Client: A tyrosine on one of the target's strands has several binder side chains gathered around it. What are we looking at?

Consultant: That ring belongs to a DUF6314 domain-containing protein from Pseudonocardiaceae, and its partner is an 83-residue minibinder. Every structure and change in binding discussed here is a computational prediction, with no measurement behind it.

Client: The target sequence is: MPFAITDLTAHFAGSWRLSREIVATDGEPIGTADGEAVFTVEDGVLVYRETGRMRLGAYTGPMSRTLRYHPAGGGRAAVHFDHGGFFHDLDLSTGAWATDHPCRDDIYRGEYLVLDAGHWRQEWVVTGPAKDHVITTRFTRG

The starting binder is: GEEVFKEPDAFGLQADFKTPKDFARNVFDNSGVETVEDAYDAYDEAVKIIHDIFDDPAIIAEFIAAAKEVLEEEIAEVKRKNQ

In silico complex, binder last:
Amino acid sequence: MPFAITDLTAHFAGSWRLSREIVATDGEPIGTADGEAVFTVEDGVLVYRETGRMRLGAYTGPMSRTLRYHPAGGGRAAVHFDHGGFFHDLDLSTGAWATDHPCRDDIYRGEYLVLDAGHWRQEWVVTGPAKDHVITTRFTRG
Amino acid sequence: GEEVFKEPDAFGLQADFKTPKDFARNVFDNSGVETVEDAYDAYDEAVKIIHDIFDDPAIIAEFIAAAKEVLEEEIAEVKRKNQ
């Protein structure tokens, strides 16, 4: 049963360990990543910063990403890229949310699931002319 | 270039290699190139990874050009070691 969010900032603020898997839709493994994600509150914006290491075939190296969650009350937010462009909407009031992001000829279909106070995950299905894979990221508090 | 292609998508990849050439050197170094054939195999792998990461043809071309530079350097190094 999903874990309902009544205060997005209160739930997510702080540190999370992350584990990421990238798998082709036919089941072939593409890559992995492991790291940390930290949410901090900056001028009313919940800033998500992930860092870690990833493996894509022979490539292995550091990774990072910054996203900006603009809270809109309760479990709601608008999520933007670090440069300010809109990424996707978010409403975790029930603990589950489905969304999408079109990117040129690709489409990213995302799902959030909050499992409890210390566990949540994202799944992104990516389809396009040269892409057909699923990215799953699991987060554990601490 | 395309604004979306220059920013990390779901992976968050671009923040951690400073240049396309740094990416390519990583792939070649991890592939363990000892022969000219190994160098071409590492190049083919780099091209596959580049297409997996990026959508923008201009960014793809930039990264492939960097991989070609590293390929030529690796081939030259292999030939030096053979004499």
């Amino acid at each position: 049963m999903p874990f309902a969010i009544t205060d997005l900032t209160a739930h997510f603020a702080g540190s999370w360990r992350l584990s990421r898997e990238i798998v082709a839709t036919d089941g072939e493994p593409i890559g992995t990543a492991d790291g940390e994600a930290v949410f901090t509150v900056e001028d009313g914006v919940l800033v998500y910063r992930e860092t870690g290491r990833m493996r894509l075939g022979a490539y292995t190296g550091p990774m990072s990403r910054t996203l900006r969650y603009h809270p809109a009350g309760g479990g709601r937010a608008a999520v933007h890229f670090d440069h300010g462009g809109f990424f996707h909407d978010l409403d975790l009031s029930t603990g589950a949310w489905a969304t999408d992001h079109p990117c040129r000829d690709d489409i990213y279909r995302g799902e959030y699931l909050v499992l409890d106070a210390g566990h949540w995950r994202q799944e992104w299905v990516v389809t396009g002319p040269a892409k057909d894979h699923v990215i799953t990221t699991r987060f554990t508090r601490g | 270039g395309e604004e979306v292609f220059k920013e990390p998508d779901a992976f968050g990849l671009q923040a951690d290699f400073k240049t396309p050439k740094d990416f390519a050197r990583n792939v070649f170094d991890n592939s363990g190139v000892e022969t000219v054939e190994d160098a071409y195999d590492a190049y083919d792998e780099a091209v596959k990874i580049i297409h997996d990461i990026f959508d923008d043809p201009a960014i793809i071309a930039e990264f492939i050009a960097a991989a070609k530079e590293v390929l030529e350097e690796e081939i030259a190094e292999v030939k030096r070691k053979n004499q």

How do they meet?

Consultant: The tyrosine is target Tyr59, surrounded by Phe23, Asn26 and Val27 from the binder's first helix and Ile49 from its second. A binder loop ahead of the first helix lies across the target's strands. Each mutant is compared with the parent sequence, meaning the best binder so far.

Client: What does Val27 to Leu do in the first helix?

Consultant: It performs about level with the parent sequence in silico. Leucine keeps the contact with target Tyr59 and reaches Ala58, while binder Glu45 stops resting against that alanine, perhaps an even trade. Val27 stays.

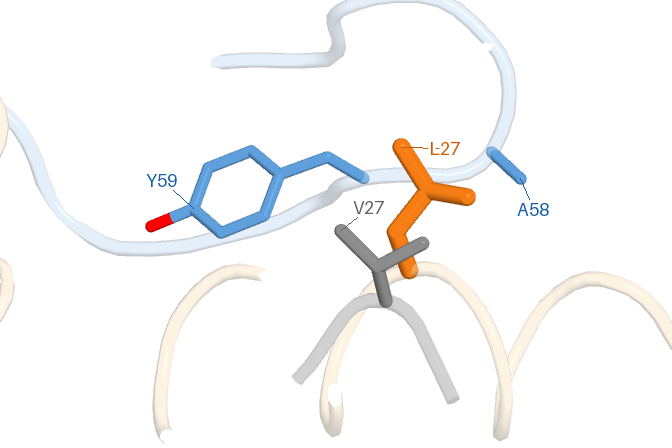
Val27 to Leu beside target Ala58 and Tyr59, with the old side chain gray, the new one orange and target residues blue. Only one of the repeated predictions is pictured each time, with dashes for its possible hydrogen bonds; the discussion ignores those that don't recur across predictions.

Client: And Phe11 to Tyr with Glu45 to Leu?

Consultant: This mutant underperforms severely in silico. Loop residue Phe11 originally touches target Ile135, and Glu45, on the second helix, hydrogen-bonds to the backbone of target Ala58. The mutant has no reliable predicted placement, so its contacts cannot explain the drop.

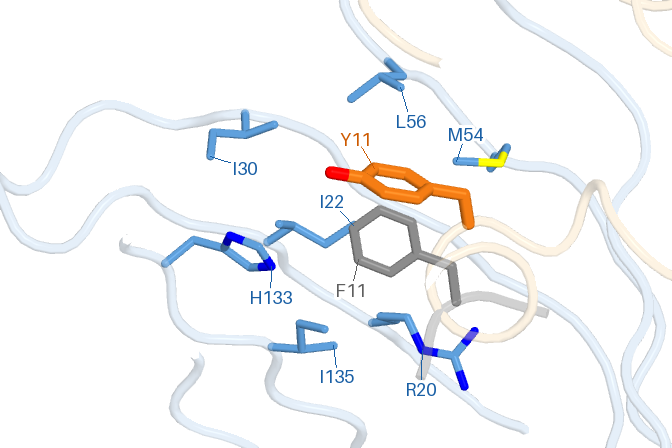
Phe11 to Tyr near target Arg20, Ile22 and Ile135.

Client: What about Asp52 to Ile in the second helix?

Consultant: It outperforms the parent sequence in silico and is carried forward. Aspartate only grazes target Ile30, Lys131 and His133, whereas isoleucine settles against Ile30 and His133. A branched hydrocarbon probably suits this partly nonpolar patch better than a charge does.

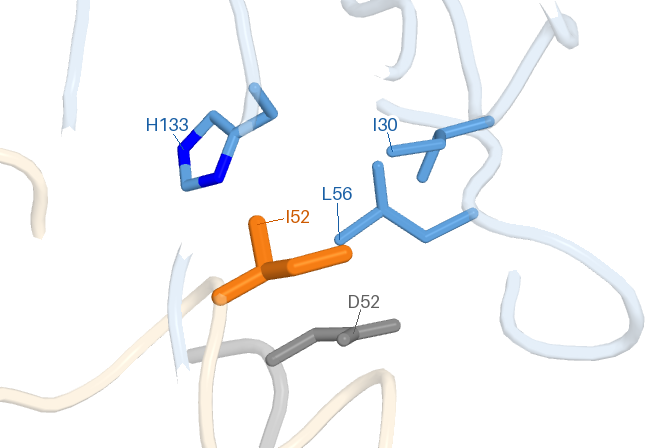
Asp52 to Ile with target Ile30, Leu56 and His133.

Client: How does Ala15 to Lys fare with Glu45 to Met?

Consultant: The pair underperforms in silico. The loop alanine skims target Met54, Tyr59 and Pro62, but lysine finds no stable partner. Methionine still touches target Gly57 but cannot keep glutamate's hydrogen bond to Ala58, a plausible cost.

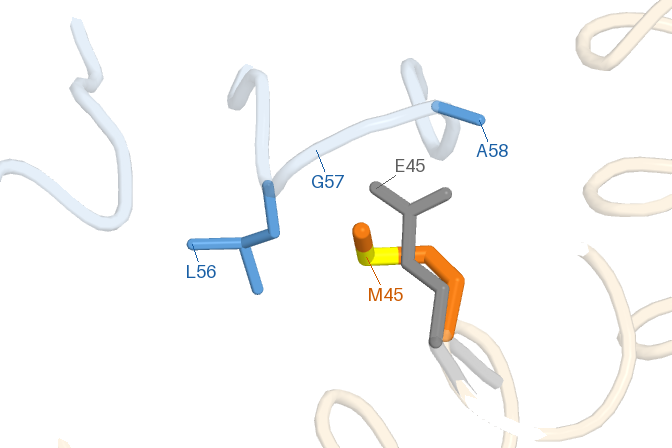
Glu45 to Met beside target Leu56, Gly57 and Ala58.

Client: Suppose we combine Ala10 to Asn and Ile53 to Leu?

Consultant: That outperforms by a wide margin in silico and becomes the parent sequence. Position 10 exchanges contacts with target Cys103 and Tyr108 for a hydrogen bond from its backbone to target Arg65. Leu53, on the second helix, keeps target Leu56 but releases Met54. Binder Lys6 also gains bonds to target Ser64, and binder Asp9 meets target Phe81. The loop may be seating better, though neither mutation can take sole credit.

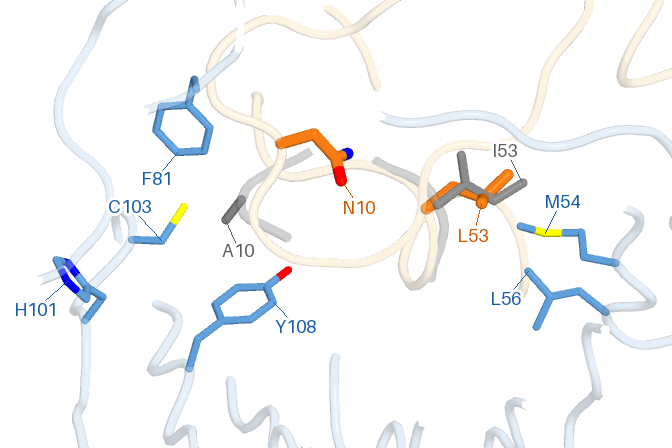
Ala10 to Asn and Ile53 to Leu with target Met54, Leu56, Cys103 and Tyr108.

Client: What follows from Asp16 to Ser plus Asp55 to Glu, both in loops?

Consultant: In silico, the mutant underperforms. Serine retains the backbone pairing with target Pro62 but loses aspartate's hold on Met63 and Ser64. Glu55 preserves the salt bridge to target Lys131, along with the unfavorable proximity to negatively charged Asp106. The losses around Ser64 seem the likelier cause.

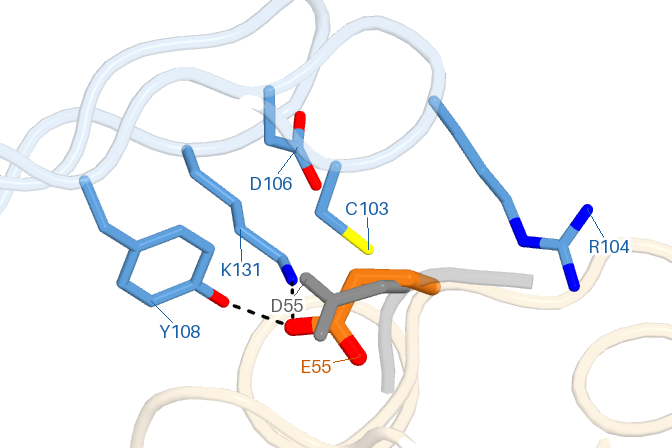
Asp55 to Glu among target Cys103, Asp106, Tyr108 and Lys131.

Client: And Asp9 to Met with Glu45 to Asn?

Consultant: They underperform heavily in silico. Asp9 lies against target Phe81 and hydrogen-bonds to His83, while methionine makes no lasting contact. Asparagine, shorter than glutamate, hardly reaches target Gly57 and Ala58. Two separate attachments appear to loosen together.

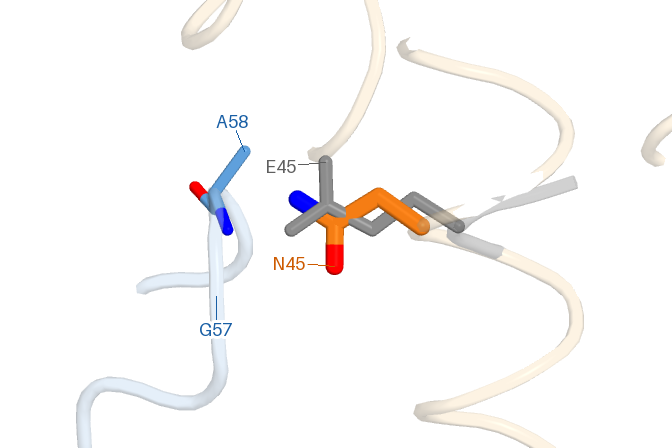
Glu45 to Asn near target Gly57 and Ala58.

Client: How about Asp16 to Thr and Phe54 to Trp?

Consultant: This combination underperforms sharply in silico. Threonine keeps only the backbone pairing with target Pro62, giving up Met63 and Ser64. Loop position 54 bonds to target Lys131 through its backbone either way, so the larger ring adds no evident contact in return.

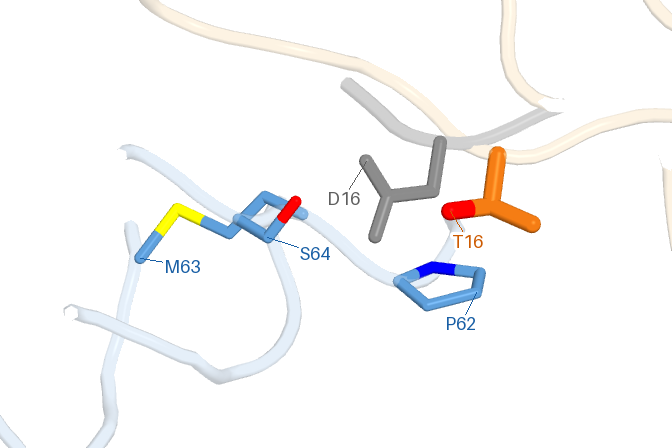
Asp16 to Thr alongside target Pro62, Met63 and Ser64.

Client: Where does Lys6 to His with Glu45 to Ile land?

Consultant: It underperforms the parent sequence in silico. Histidine touches target Ser64 without lysine's hydrogen bonds, and isoleucine has no polar tip to bond with target Ala58. Mere proximity seems a poor substitute for those bonds.

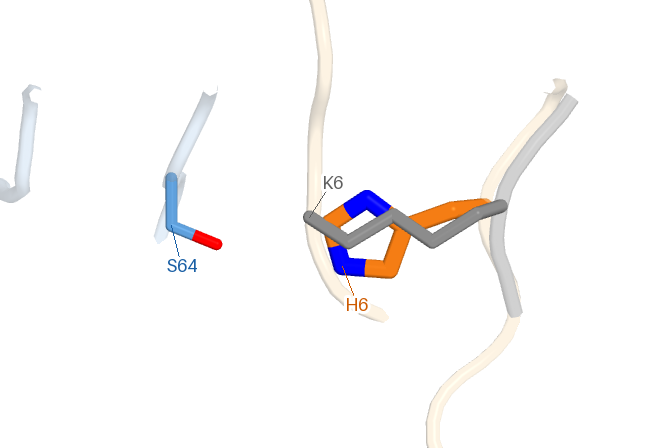
Lys6 to His next to target Ser64.

Client: What does Asn26 to Phe do by itself?

Consultant: It underperforms in silico. The ring lies against target Tyr59 and Thr60, but asparagine's hydrogen bond to the Thr60 backbone disappears. Binder Asn30 also loses its bond to target Ala58, suggesting that bulk here disturbs the first helix's fit.

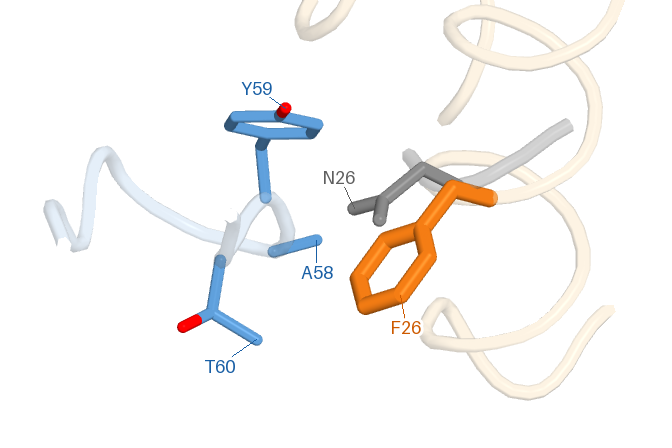
Asn26 to Phe beside target Ala58, Tyr59 and Thr60.

Client: And Asn30 to Met, a turn along that helix?

Consultant: That mutation alone underperforms greatly in silico. Methionine still touches target Ala58 but lacks the amide that bonds to its backbone. Farther away, binder Lys6 loses its bonds to target Ser64. The asparagine probably helps hold the binder in register.

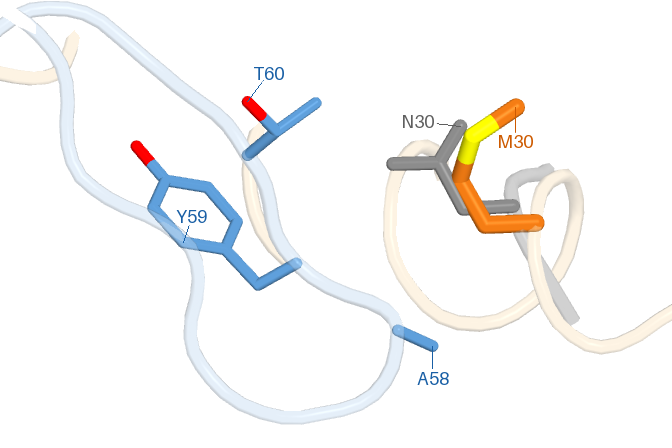
Asn30 to Met with target Ala58, Tyr59 and Thr60.

Client: Back in the loop, what about Gln14 to Phe with Asp16 to Lys?

Consultant: The mutant underperforms in silico. Both positions retain their backbone pairing, with target Ser64 and Pro62 respectively, and Lys16 still bonds to Ser64. However, aspartate's bond to the Ser64 backbone goes, as do the bonds from binder Lys6 and Asn10, which may outweigh the new contacts.

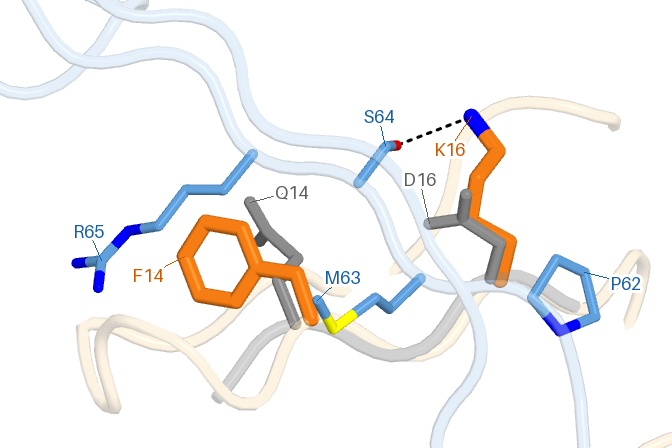
Gln14 to Phe and Asp16 to Lys along target Pro62, Met63, Ser64 and Arg65.

Client: What happens with Leu13 to Glu and Asn26 to Gly?

Consultant: They underperform by a long way in silico. Leu13 nestles among target Ile22, Met54, Leu56 and Ile135. Glutamate abandons that cluster for a backbone bond to target Ser64, and the binder shifts position. Burying a charge there would probably be costly, but glycine also loses target Tyr59 and Thr60, so either mutation could contribute.

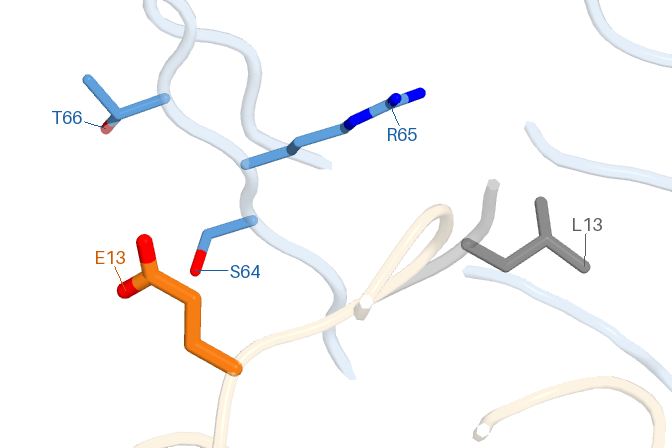
Leu13 to Glu near target Ser64, Arg65 and Thr66, with the old binder overlaid on the new pose.

Client: And Gly12 to Gln together with Asp16 to Ser?

Consultant: In silico, this pair underperforms. Glutamine reaches target Ile135 but forfeits glycine's backbone bond to Arg65, and serine holds only the pairing with target Pro62. Glycine may permit a loop shape that larger residues disturb.

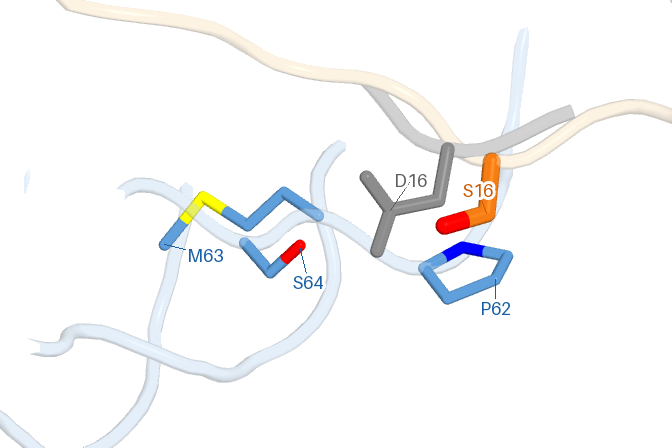
Asp16 to Ser beside target Pro62, Met63 and Ser64.

Client: How does Asn10 to Leu do with Asp16 to Lys?

Consultant: It underperforms drastically in silico. Leucine finds target Phe81 and His101 but drops the backbone bond to Arg65, while lysine now scarcely meets target Pro62 and Ser64. Added nonpolar contact apparently cannot repay the loop's lost hydrogen bonds.

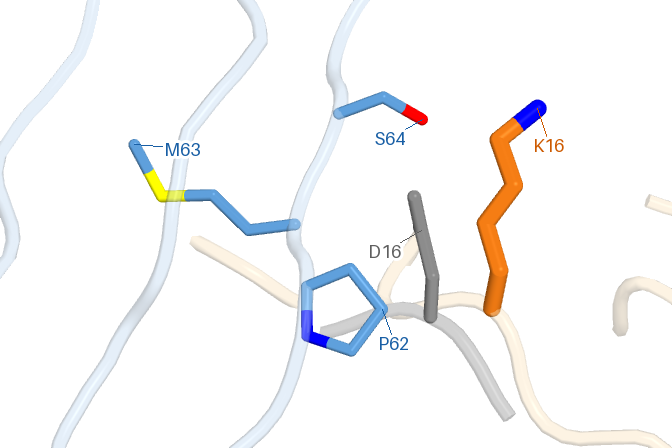
Asp16 to Lys near target Pro62, Met63 and Ser64.

Client: What about Phe11 to Pro with Asp55 to Ser?

Consultant: This mutant outperforms in silico and takes over as the parent sequence. Proline gives up target Phe81 but keeps Phe87, His101, Cys103, Tyr108 and the backbone bond to Arg65, and its ring may stiffen the loop. Serine sacrifices the salt bridge to target Lys131, yet replaces a like-charge encounter with target Asp106 with a hydrogen bond. Either change could supply the gain.

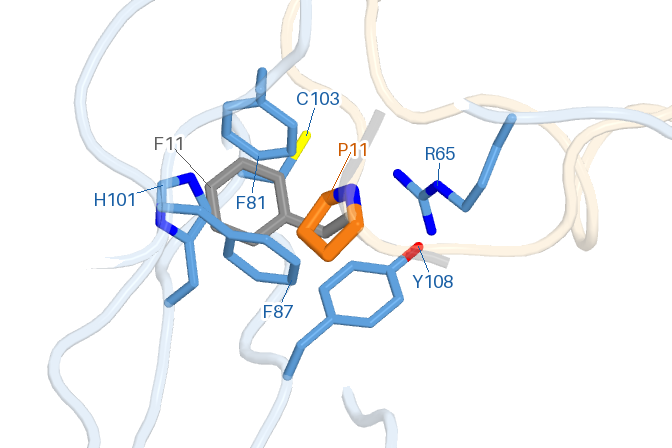
Phe11 to Pro among target Arg65, Phe87, His101, Cys103 and Tyr108.

Client: And Gly12 to Leu plus Glu45 to Tyr?

Consultant: Together they underperform severely in silico. Leucine keeps the bond to target Arg65 and adds Tyr108, Trp124 and Ile135, while tyrosine bonds to the backbone of target Gly57 instead of Ala58. Binder Asn10 loses its bond to target Arg65, but the contacts do not readily explain so large a drop.

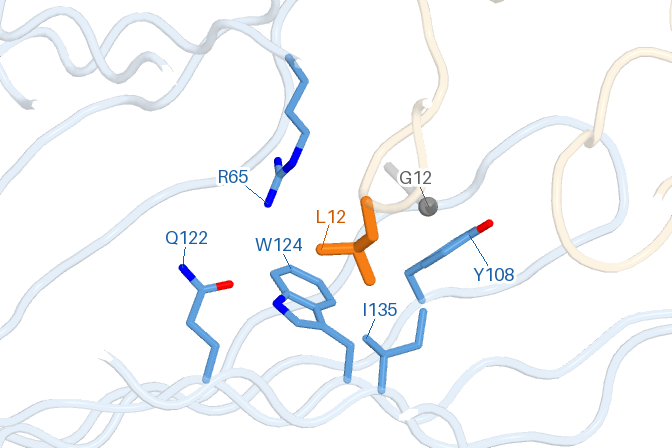
Gly12 to Leu with target Arg65, Tyr108, Trp124 and Ile135.

Client: What comes of Pro11 to Phe with Phe54 to Asp?

Consultant: It underperforms the parent sequence greatly in silico. The restored phenylalanine reaches target Trp124 and Ile135, and binder positions 11 and 12 both lose their backbone bonds to target Arg65. Asp54 keeps the backbone bond to target Lys131, though replacing a ring with a charge could carry its own cost. This does not isolate proline's contribution.

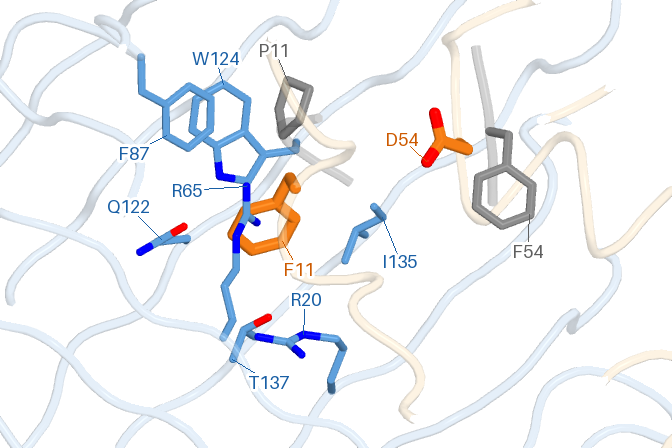
Pro11 to Phe and Phe54 to Asp with target Arg65, Phe87, Trp124 and Ile135.

Client: How about Asp16 to Trp with Ile49 to Phe?

Consultant: The mutant underperforms in silico. Tryptophan still covers target Pro62 through Ser64 but loses the bonds to Tyr59 and the Ser64 backbone. Phe49 keeps target Leu56 while trading Tyr59 for Gly57. The larger side chains seem to fit less precisely.

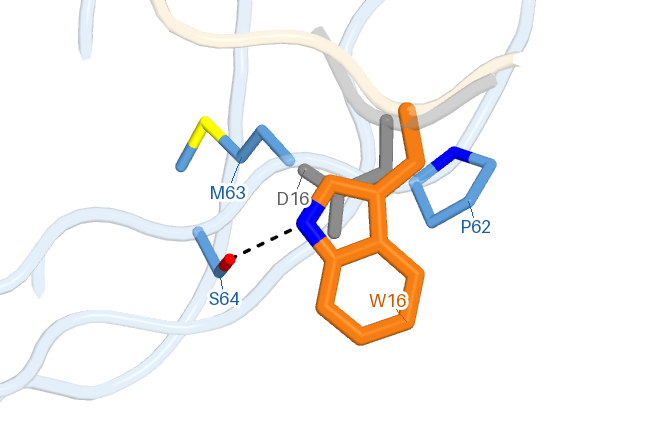
Asp16 to Trp alongside target Pro62, Met63 and Ser64.

Client: Which sequence comes out best overall?

Consultant: The one carrying Ala10 to Asn, Phe11 to Pro, Asp52 to Ile, Ile53 to Leu and Asp55 to Ser. It far outperforms the start in silico, with a confidently predicted interface.

Its sequence is: GEEVFKEPDNPGLQADFKTPKDFARNVFDNSGVETVEDAYDAYDEAVKIIHILFSDPAIIAEFIAAAKEVLEEEIAEVKRKNQ

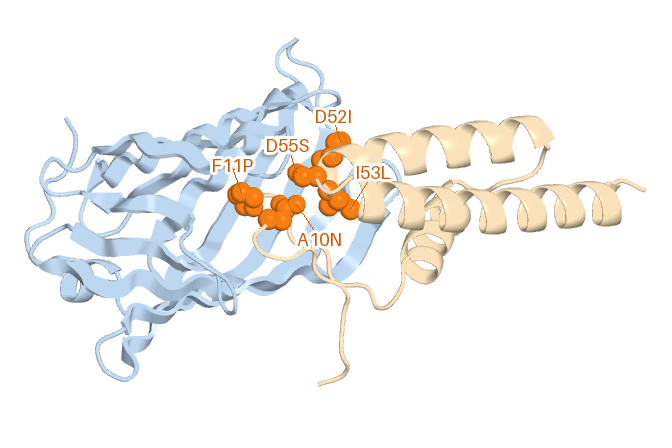
The whole final complex, with the target pale blue, the binder pale orange and side chains that differ from the start as orange spheres.

Client: So what does this target want from a binder?

Consultant: The predictions favor a loop whose backbone hydrogen-bonds along target Pro62, Ser64 and Arg65. Binder Asn10, Pro11 and Gly12 engage the arginine, Gln14 and Asp16 pair with the strand, and Lys6 and Asp16 add polar contacts to Ser64. Binder Leu13 supplies a nonpolar side chain for target Ile22, Leu56 and Ile135.

On the helices, they favor hydrophobic binder residues: Phe23, Val27 and Ile49 around target Tyr59, Ile52 against target Ile30, and Leu53 against target Leu56. Beside these, polar binder residues Asn26, Asn30 and Glu45 bond to the target backbone at Ala58 and Thr60. Near target Asp106, the best design uses a small, neutral serine.

The predictions argue against replacing the helix asparagines with nonpolar residues. Every mutant that changes binder Gly12, Leu13, Asp16, Glu45 or Phe54 also underperforms in silico, although each carries another mutation too. Above all, they discourage adding bulk at the expense of hydrogen bonds to the target's backbone.